# Designing a minibinder for an Actinomycetes ATP-binding protein

The target, an ATP-binding protein from Actinomycetes (possibly one domain of it): MRTLHEAVDRCRTLVVEGPDGIARSGLLAELVRSGFMIRRSRGHLHHVDPTRPYRELLAAPGRLAVDGGIIHELVYGPLRRGHSRVTWIQALDFAESVAERDGALLHLTDSGHRPDSESAEAADAYRRAFRTLAQHVPVVTLDVGGPSPPIRAPSAPDLQLGRCKGQLTVGWKQTA

The starting binder, 79 residues long: ENREVLRFLKRELRRAFRRAYPKKSEESIEKRIEFLVDISGGDAFELFEILLDDFSRYLSPEEAESLYRRFMRRYRRSR

A model of the two together, with the target as the first chain:
Amino acid sequence: MRTLHEAVDRCRTLVVEGPDGIARSGLLAELVRSGFMIRRSRGHLHHVDPTRPYRELLAAPGRLAVDGGIIHELVYGPLRRGHSRVTWIQALDFAESVAERDGALLHLTDSGHRPDSESAEAADAYRRAFRTLAQHVPVVTLDVGGPSPPIRAPSAPDLQLGRCKGQLTVGWKQTA
Amino acid sequence: ENREVLRFLKRELRRAFRRAYPKKSEESIEKRIEFLVDISGGDAFELFEILLDDFSRYLSPEEAESLYRRFMRRYRRSR
């Protein structure tokens, strides 16, 4: 499985995750138009069982798109608190549960943005995690900041992507 | 790059998995060990930290300290 279109066409459950600050509202709107119900991973880890909120999100019926996932704690816990409250084994177990629901993971990247030091470390950690997970479950990587073909105009808003019909730029969000 | 240290860590990971998940099949355990090796990027120190983070609740303080000493002896020799 290699593209967002394939994931939308074939999957009943999608889990959308990437570094903090990556714009995803356009993608989520596209998923709603494609028939997915959005559920947001909000949150506060359960202090007794930190994986419980993620398992509860997957219990929802129907075509489900989850905004946020378990990798966030594994990436940001070490950076912000010096430790993660969930384990990599729990992350693999969760990813396998998504796949068992005819699902895939959507890994968001933003190659058009130059992050600070923490953001760069988080992006590297996410890339390593999702590259590894892709060997076990369906993973699609979607670059919401792709600068590819239309870098001909100067820094006029929106024109760098205006004529490029990359469906992977999801709602043309570089327009702002 | 230190095959000997990684071999030691995989042995210790198998032991930890069998203690923590006694009903998991050998195939499932090996799959998860390879996942952890890949997550660490093959870095022995990072893999050791993952072992402690994921399995420390199944180790007594004495077992954890013994594991640390045995790891560090091999790690220092290799580097």
């Amino acid at each position: 499985m290699r593209t967002l279109h394939e994931a939308v066409d074939r999957c009943r459950t999608l889990v959308v995750e990437g570094p903090d600050g990556i714009a995803r509202s356009g993608l989520l709107a596209e998923l709603v138009r494609s028939g997915f119900m959005i559920r947001r991973s909000r949150g506060h880890l359960h202090h007794v069982d930190p994986t419980r909120p993620y398992r509860e999100l997957l219990a929802a019926p129907g075509r489900l798109a989850v905004d946020g996932g378990i990798i966030h704690e594994l990436v940001y816990g070490p950076l912000r608190r010096g430790h993660s409250r969930v384990t990599w084994i729990q992350a693999l177990d969760f990813a396998e549960s998504v796949a068992e629901r005819d699902g895939a993971l959507l890994h968001l990247t933003d190659s058009g943005h130059r992050p600070d030091s923490e953001s760069a470390e988080a992006a590297d950690a996410y890339r390593r995690a999702f590259r590894t997970l892709a060997q076990h479950v369906p993973v699609v990587t979607l670059d919401v900041g792709g600068p590819s073909p239309p870098i001909r105009a100067p820094s006029a808003p929106d024109l760098q992507l205006g004529r490029c019909k990359g469906q992977l730029t999801v709602g043309w969000k570089q327009t702002a | 790059e230190n095959r000997e240290v990684l071999r030691f860590l995989k042995r210790e990971l198998r032991r930890a998995f069998r203690r923590a998940y006694p009903k998991k099949s050998e195939e499932s355990i090996e799959k998860r060990i390879e996942f952890l090796v890949d997550i660490s990027g093959g870095d022995a120190f990072e893999l050791f930290e993952i072992l402690l983070d994921d399995f420390s609740r199944y180790l007594s303080p004495e077992e954890a300290e013994s594991l640390y000493r045995r790891f560090m002896r091999r790690y220092r020799r290799s580097r």

The site is a helical surface beside a loop that includes target T87. Its hydrophobic center holds W88, I89, L92, A129 and L133, with T132 and H136 alongside and the charged D93, E96 and R128 at the edges. The binder meets it mainly with its second and third helices.

Each step makes one mutation in the running best. All structures and binding effects here come from computation, not measurement.

1. Q: Would E46Q be predicted to help or hurt the interaction with the target?

A: Neither, really. Binder E46, in helix 3, forms a salt bridge with target R128, and glutamine replaces it with a hydrogen bond. A neutral polar partner seems to serve the arginine about as well. E46 stays.

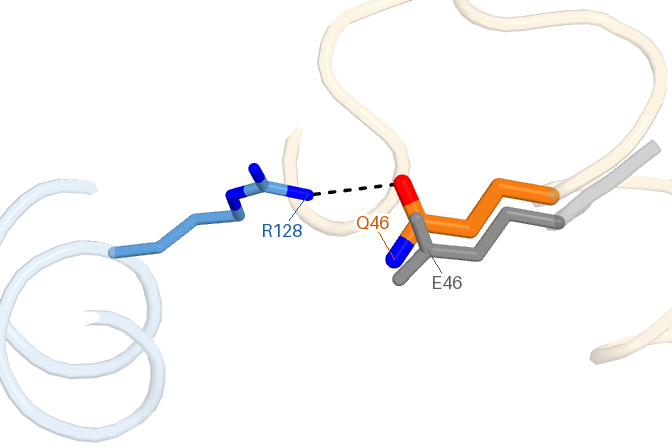
E46Q beside target R128, with the old side chain in gray, the new one in orange and target residues in blue. The close-ups each come from a single predicted structure, whose polar contacts are dashed; a bond that most other predictions lack is treated as absent in the text.

2. Q: How does the R7E variant fare against the running best in the model?

A: About equally. Neither side chain at this helix 1 position keeps in touch with the target, which probably explains why reversing the charge matters so little. R7 stays.

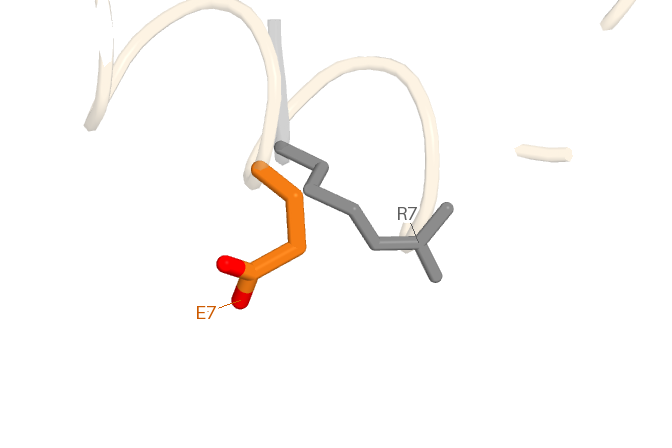
R7E, with no target residue near enough to draw.

3. Q: How is predicted binding affected by F35L?

A: Negatively, and by a lot. Binder F35, in helix 2, nestles among target W88, L92, T132, L133 and H136. With leucine, the model finds no reliable placement for the binder. The smaller side chain probably cannot span both target helices as the ring does, so F35 stays.

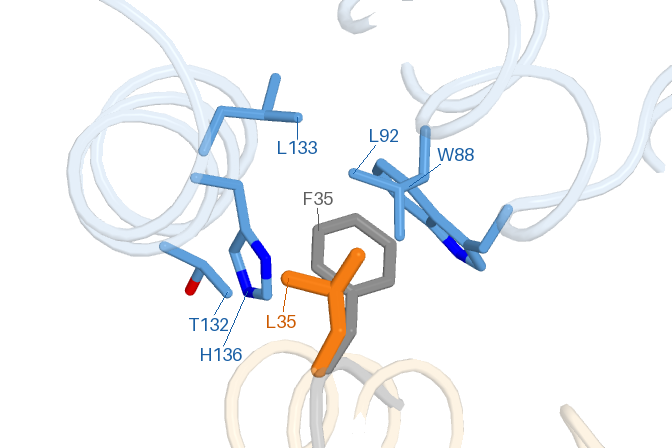
F35L laid onto the earlier design's pose, with target W88, L92, T132, L133 and H136.

4. Q: Would the F17Y variant be a stronger or a weaker predicted binder?

A: Weaker, it seems. Both rings lean from helix 1 onto target I89, so the contacts do not explain the loss. The added hydroxyl may be awkward in nonpolar surroundings. F17 stays.

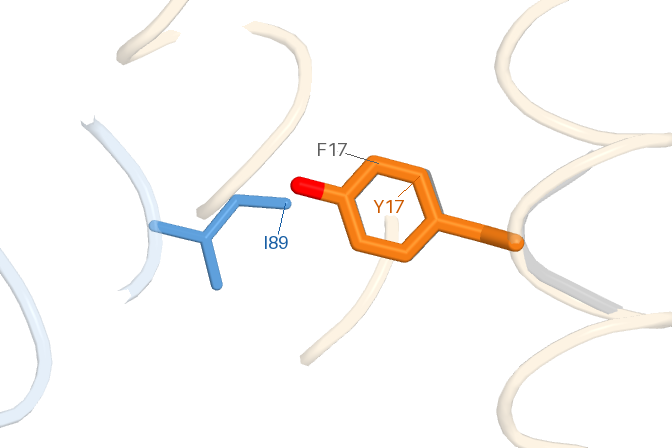
F17Y near target I89, with the old binder laid onto the new pose.

5. Q: Is the I39Q variant expected to lose affinity for the target?

A: Yes, a great deal. Binder I39, in helix 2, rests against target W88, A129 and T132 while its backbone hydrogen-bonds to R128. Glutamine leaves the binding arrangement uncertain, plausibly because a polar amide is costly to bury in this greasy spot. I39 stays.

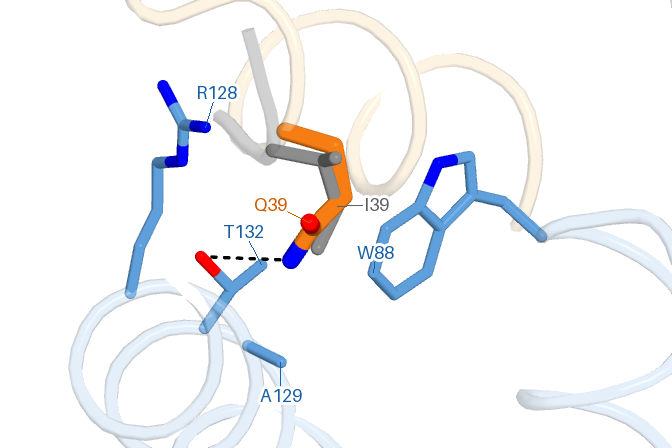
I39Q with target W88, R128, A129 and T132.

6. Q: Would S56R help or hurt the modelled interaction?

A: Help. Binder S56, in the loop after helix 3, has no lasting contact with the target, whereas arginine just reaches target H83. Its length may be useful, though so faint a touch is a thin explanation. S56R joins the running best.

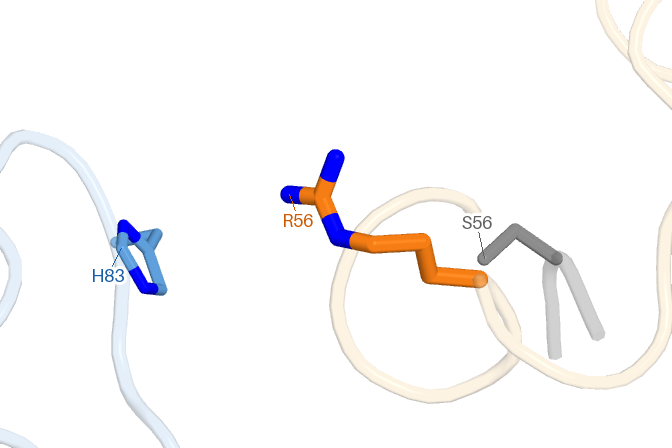
S56R near target H83.

7. Q: How does the D54E variant compare with the running best in the predictions?

A: It fares about equally. Binder D54, in helix 3, lies against target T87 and hydrogen-bonds to the W88 backbone. Glutamate keeps these contacts, adds hydrogen bonds to T87 and the I89 backbone, and presses against W88 and I89. The binder also moves, which may offset the additions. D54 stays.

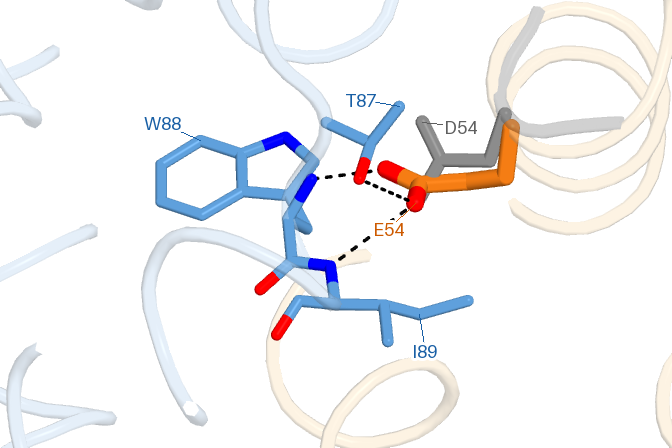
D54E with target T87, W88 and I89, the old binder laid onto the new pose.

8. Q: What does R32Y do to computed binding?

A: It weakens it. Binder R32, in helix 2, forms salt bridges with target D93 and E96. Tyrosine instead lies along I89, L92 and D93, hydrogen-bonding to D93.

The binder repositions: its R56 settles against target H83, but its K31 leaves H136 and its F55 leaves I89. This acidic edge appears to prefer a positive charge, and R32 stays.

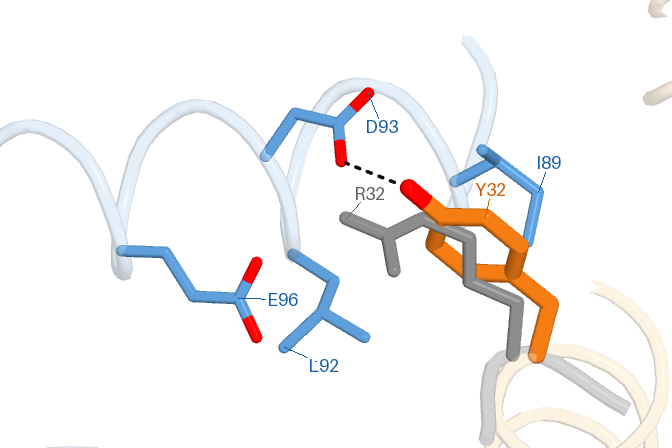
R32Y with target I89, L92, D93 and E96.

9. Q: Would the model make the D38G variant a stronger or a weaker candidate?

A: Stronger, it seems. Binder D38, in helix 2, only grazes target T132 and Q135. With glycine, the backbone hydrogen-bonds to T132, and neighboring I39 gains contact with target A129. Glycine usually destabilizes a helix, but here removing the side chain may allow a closer approach. D38G is carried forward.

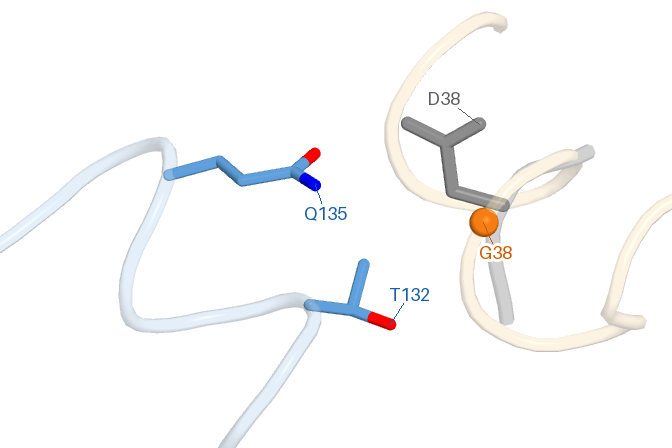
D38G with target T132 and Q135.

10. Q: Does the F17L variant lose predicted affinity?

A: No, it is preserved. Leucine touches target I89 as phenylalanine does, while binder R32 and L36 move onto I89 and F55 slips off. Together with step 4, this suggests that position 17 needs a nonpolar side chain more than a ring. F17 stays.

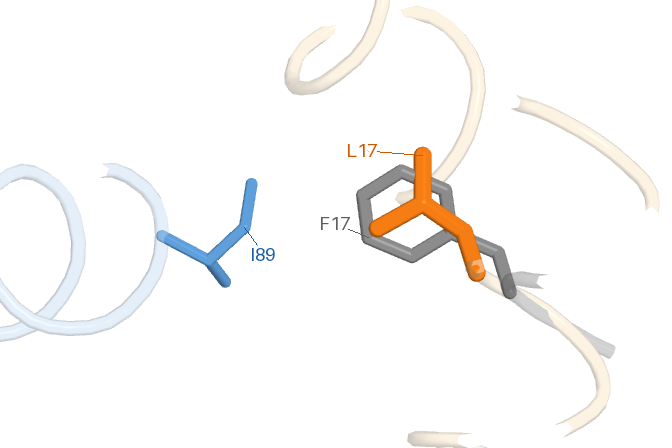
F17L beside target I89.

11. Q: Is D54T expected to help or hurt the interaction?

A: Neither, really. Threonine gives up aspartate's hydrogen bond to the target W88 backbone and only brushes T87 and I89. Binder R32 and L36 gain contact with I89, Y21 and F55 lose it, and L36 leaves W88. As with glutamate, the interface seems able to adjust. D54 stays.

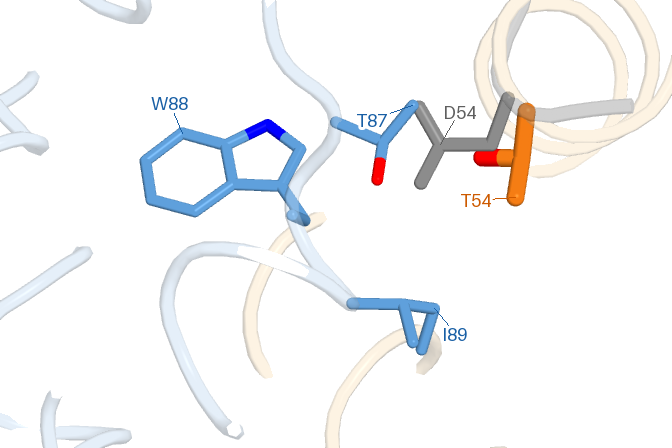
D54T with target T87, W88 and I89.

12. Q: Briefly, how does the E46F variant fare in the model against the running best?

A: Far worse. The salt bridge to target R128 is gone, and no dependable binding arrangement emerges. Unlike glutamine in step 1, phenylalanine is bulky and offers the arginine no oxygen to bond with, a likely reason for the difference. E46 stays.

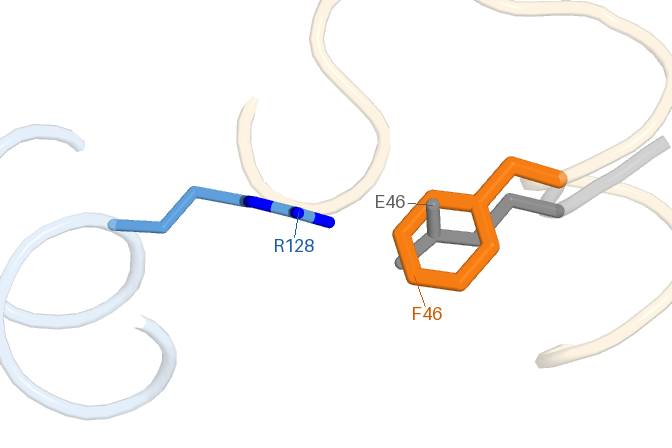
E46F laid onto the earlier design's pose, with target R128.

13. Q: How is modelled binding affected by E46Y?

A: Very negatively. The binder adopts another orientation, with tyrosine away from target R128, against target R40 and D67 and hydrogen-bonded to the latter. A hydroxyl apparently cannot make a large ring suit the original site. E46 stays.

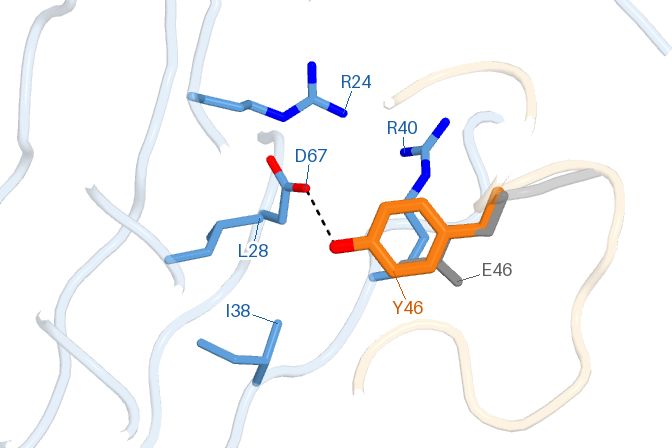
E46Y with target R24, L28, I38, R40 and D67, the old binder laid onto the new pose.

14. Q: Would the S40Q variant be expected to bind more strongly or more weakly?

A: Much more weakly, it seems. Serine and glutamine at this helix 2 position both just skim target R128, so the contacts leave the drop unexplained. There may be little room for a longer side chain. S40 stays.

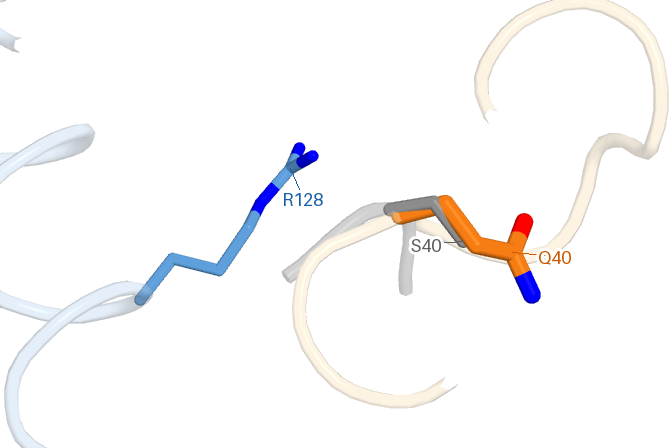
S40Q near target R128.

15. Q: Does Y21L cost the binder any computed affinity?

A: Yes, affinity is lost. Binder Y21 reaches target I89 from the loop after helix 1, and leucine holds no such contact. Binder R32 and L36 pick up I89, but F55 loses it and R32 leaves target L92. Something specific to tyrosine may steady this corner. Y21 stays.

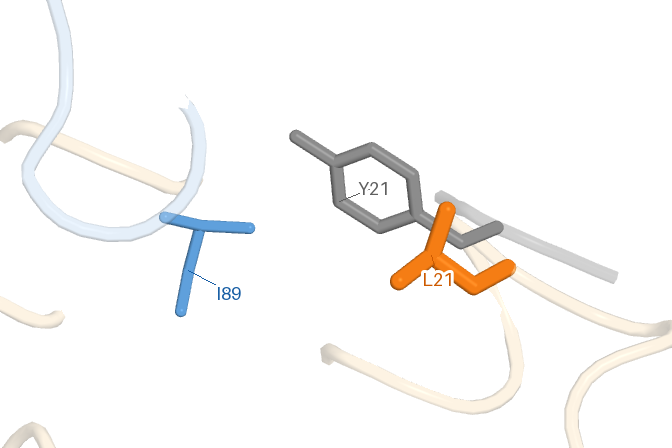
Y21L near target I89.

16. Q: Would Y21F help or hurt the predicted interaction?

A: Hurt, badly. Phenylalanine still meets target I89, yet the binder sits differently and its R32 loses contact with target L92. Both replacements lack tyrosine's hydroxyl, which may help hold the binder's shape, although the contacts show no role for it. Y21 stays.

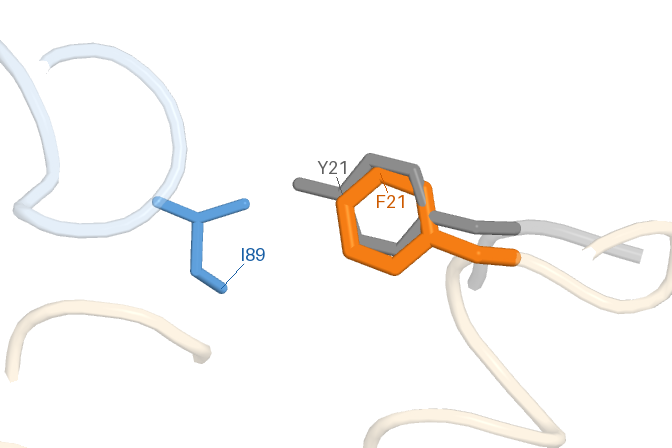
Y21F beside target I89.

17. Q: How does the D53H variant fare in the predictions, next to the running best?

A: It fares better. Binder D53, in helix 3, makes no persistent contact. Histidine rests against target S84 and hydrogen-bonds to its backbone, while binder D54 gains contact with target W88. A ring that can donate a hydrogen bond seems to suit this loop. D53H is carried forward.

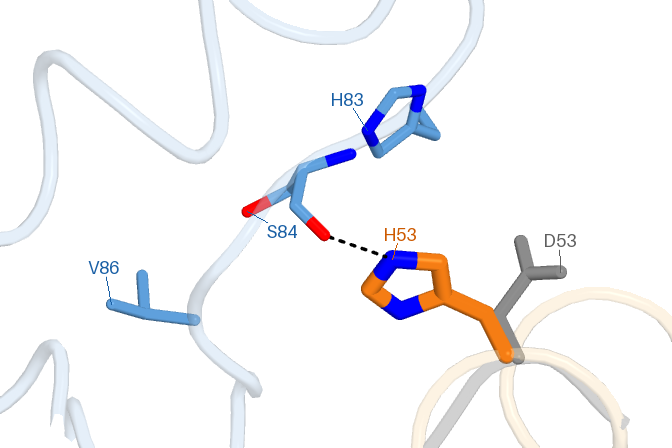
D53H with target H83, S84 and V86.

18. Q: How is predicted binding affected by A44P?

A: It isn't, really. Neither residue engages the target from this spot early in helix 3, and proline is often tolerated in a helix's first turn. A44 stays.

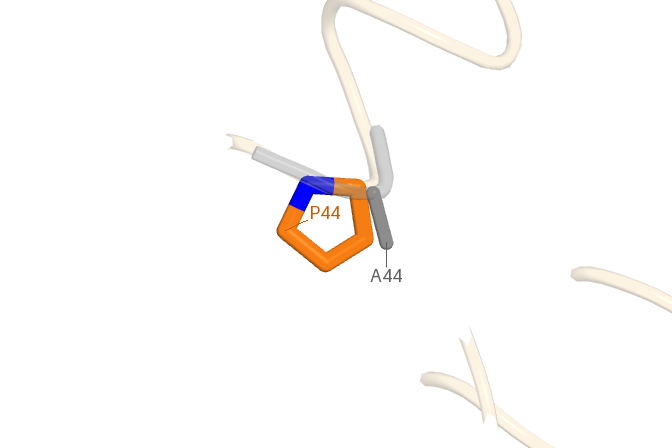
A44P, with no target residue close enough to appear.

The best design overall carries D38G, D53H and S56R: ENREVLRFLKRELRRAFRRAYPKKSEESIEKRIEFLVGISGGDAFELFEILLHDFRRYLSPEEAESLYRRFMRRYRRSR

It is predicted to bind far better than the starting binder, with a confidently modelled interface in which binder R56 now hydrogen-bonds to the target S84 backbone.

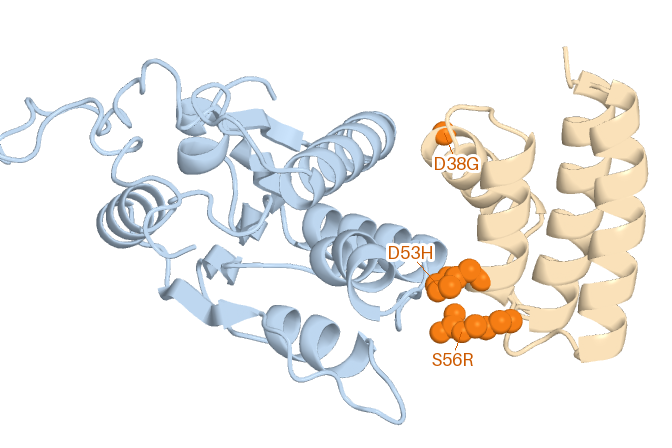
The final complex, with the target in pale blue, the binder in pale orange and the side chains that differ from the start as orange spheres.

What does this target want from a binder? At the center, the predictions favor an aromatic F35 and a hydrophobic I39 against target W88 and its neighbors, with the untested L36 and I50 alongside. Around target I89, they favor phenylalanine or leucine at binder position 17 and tyrosine at 21.

At the edges, they favor a positive R32 facing target D93 and E96, and glutamate or glutamine at binder position 46 facing R128. The modelled gains come from the rim: glycine at 38, close to target T132, and histidine at 53 and arginine at 56, reaching the loop around target S84. Binder position 54 accepts aspartate, glutamate or threonine.

The predictions argue against shrinking binder F35 to leucine, making I39 polar, lengthening S40 to glutamine, replacing Y21 with leucine or phenylalanine, placing tyrosine at 17 or 32, and putting a large aromatic ring at 46.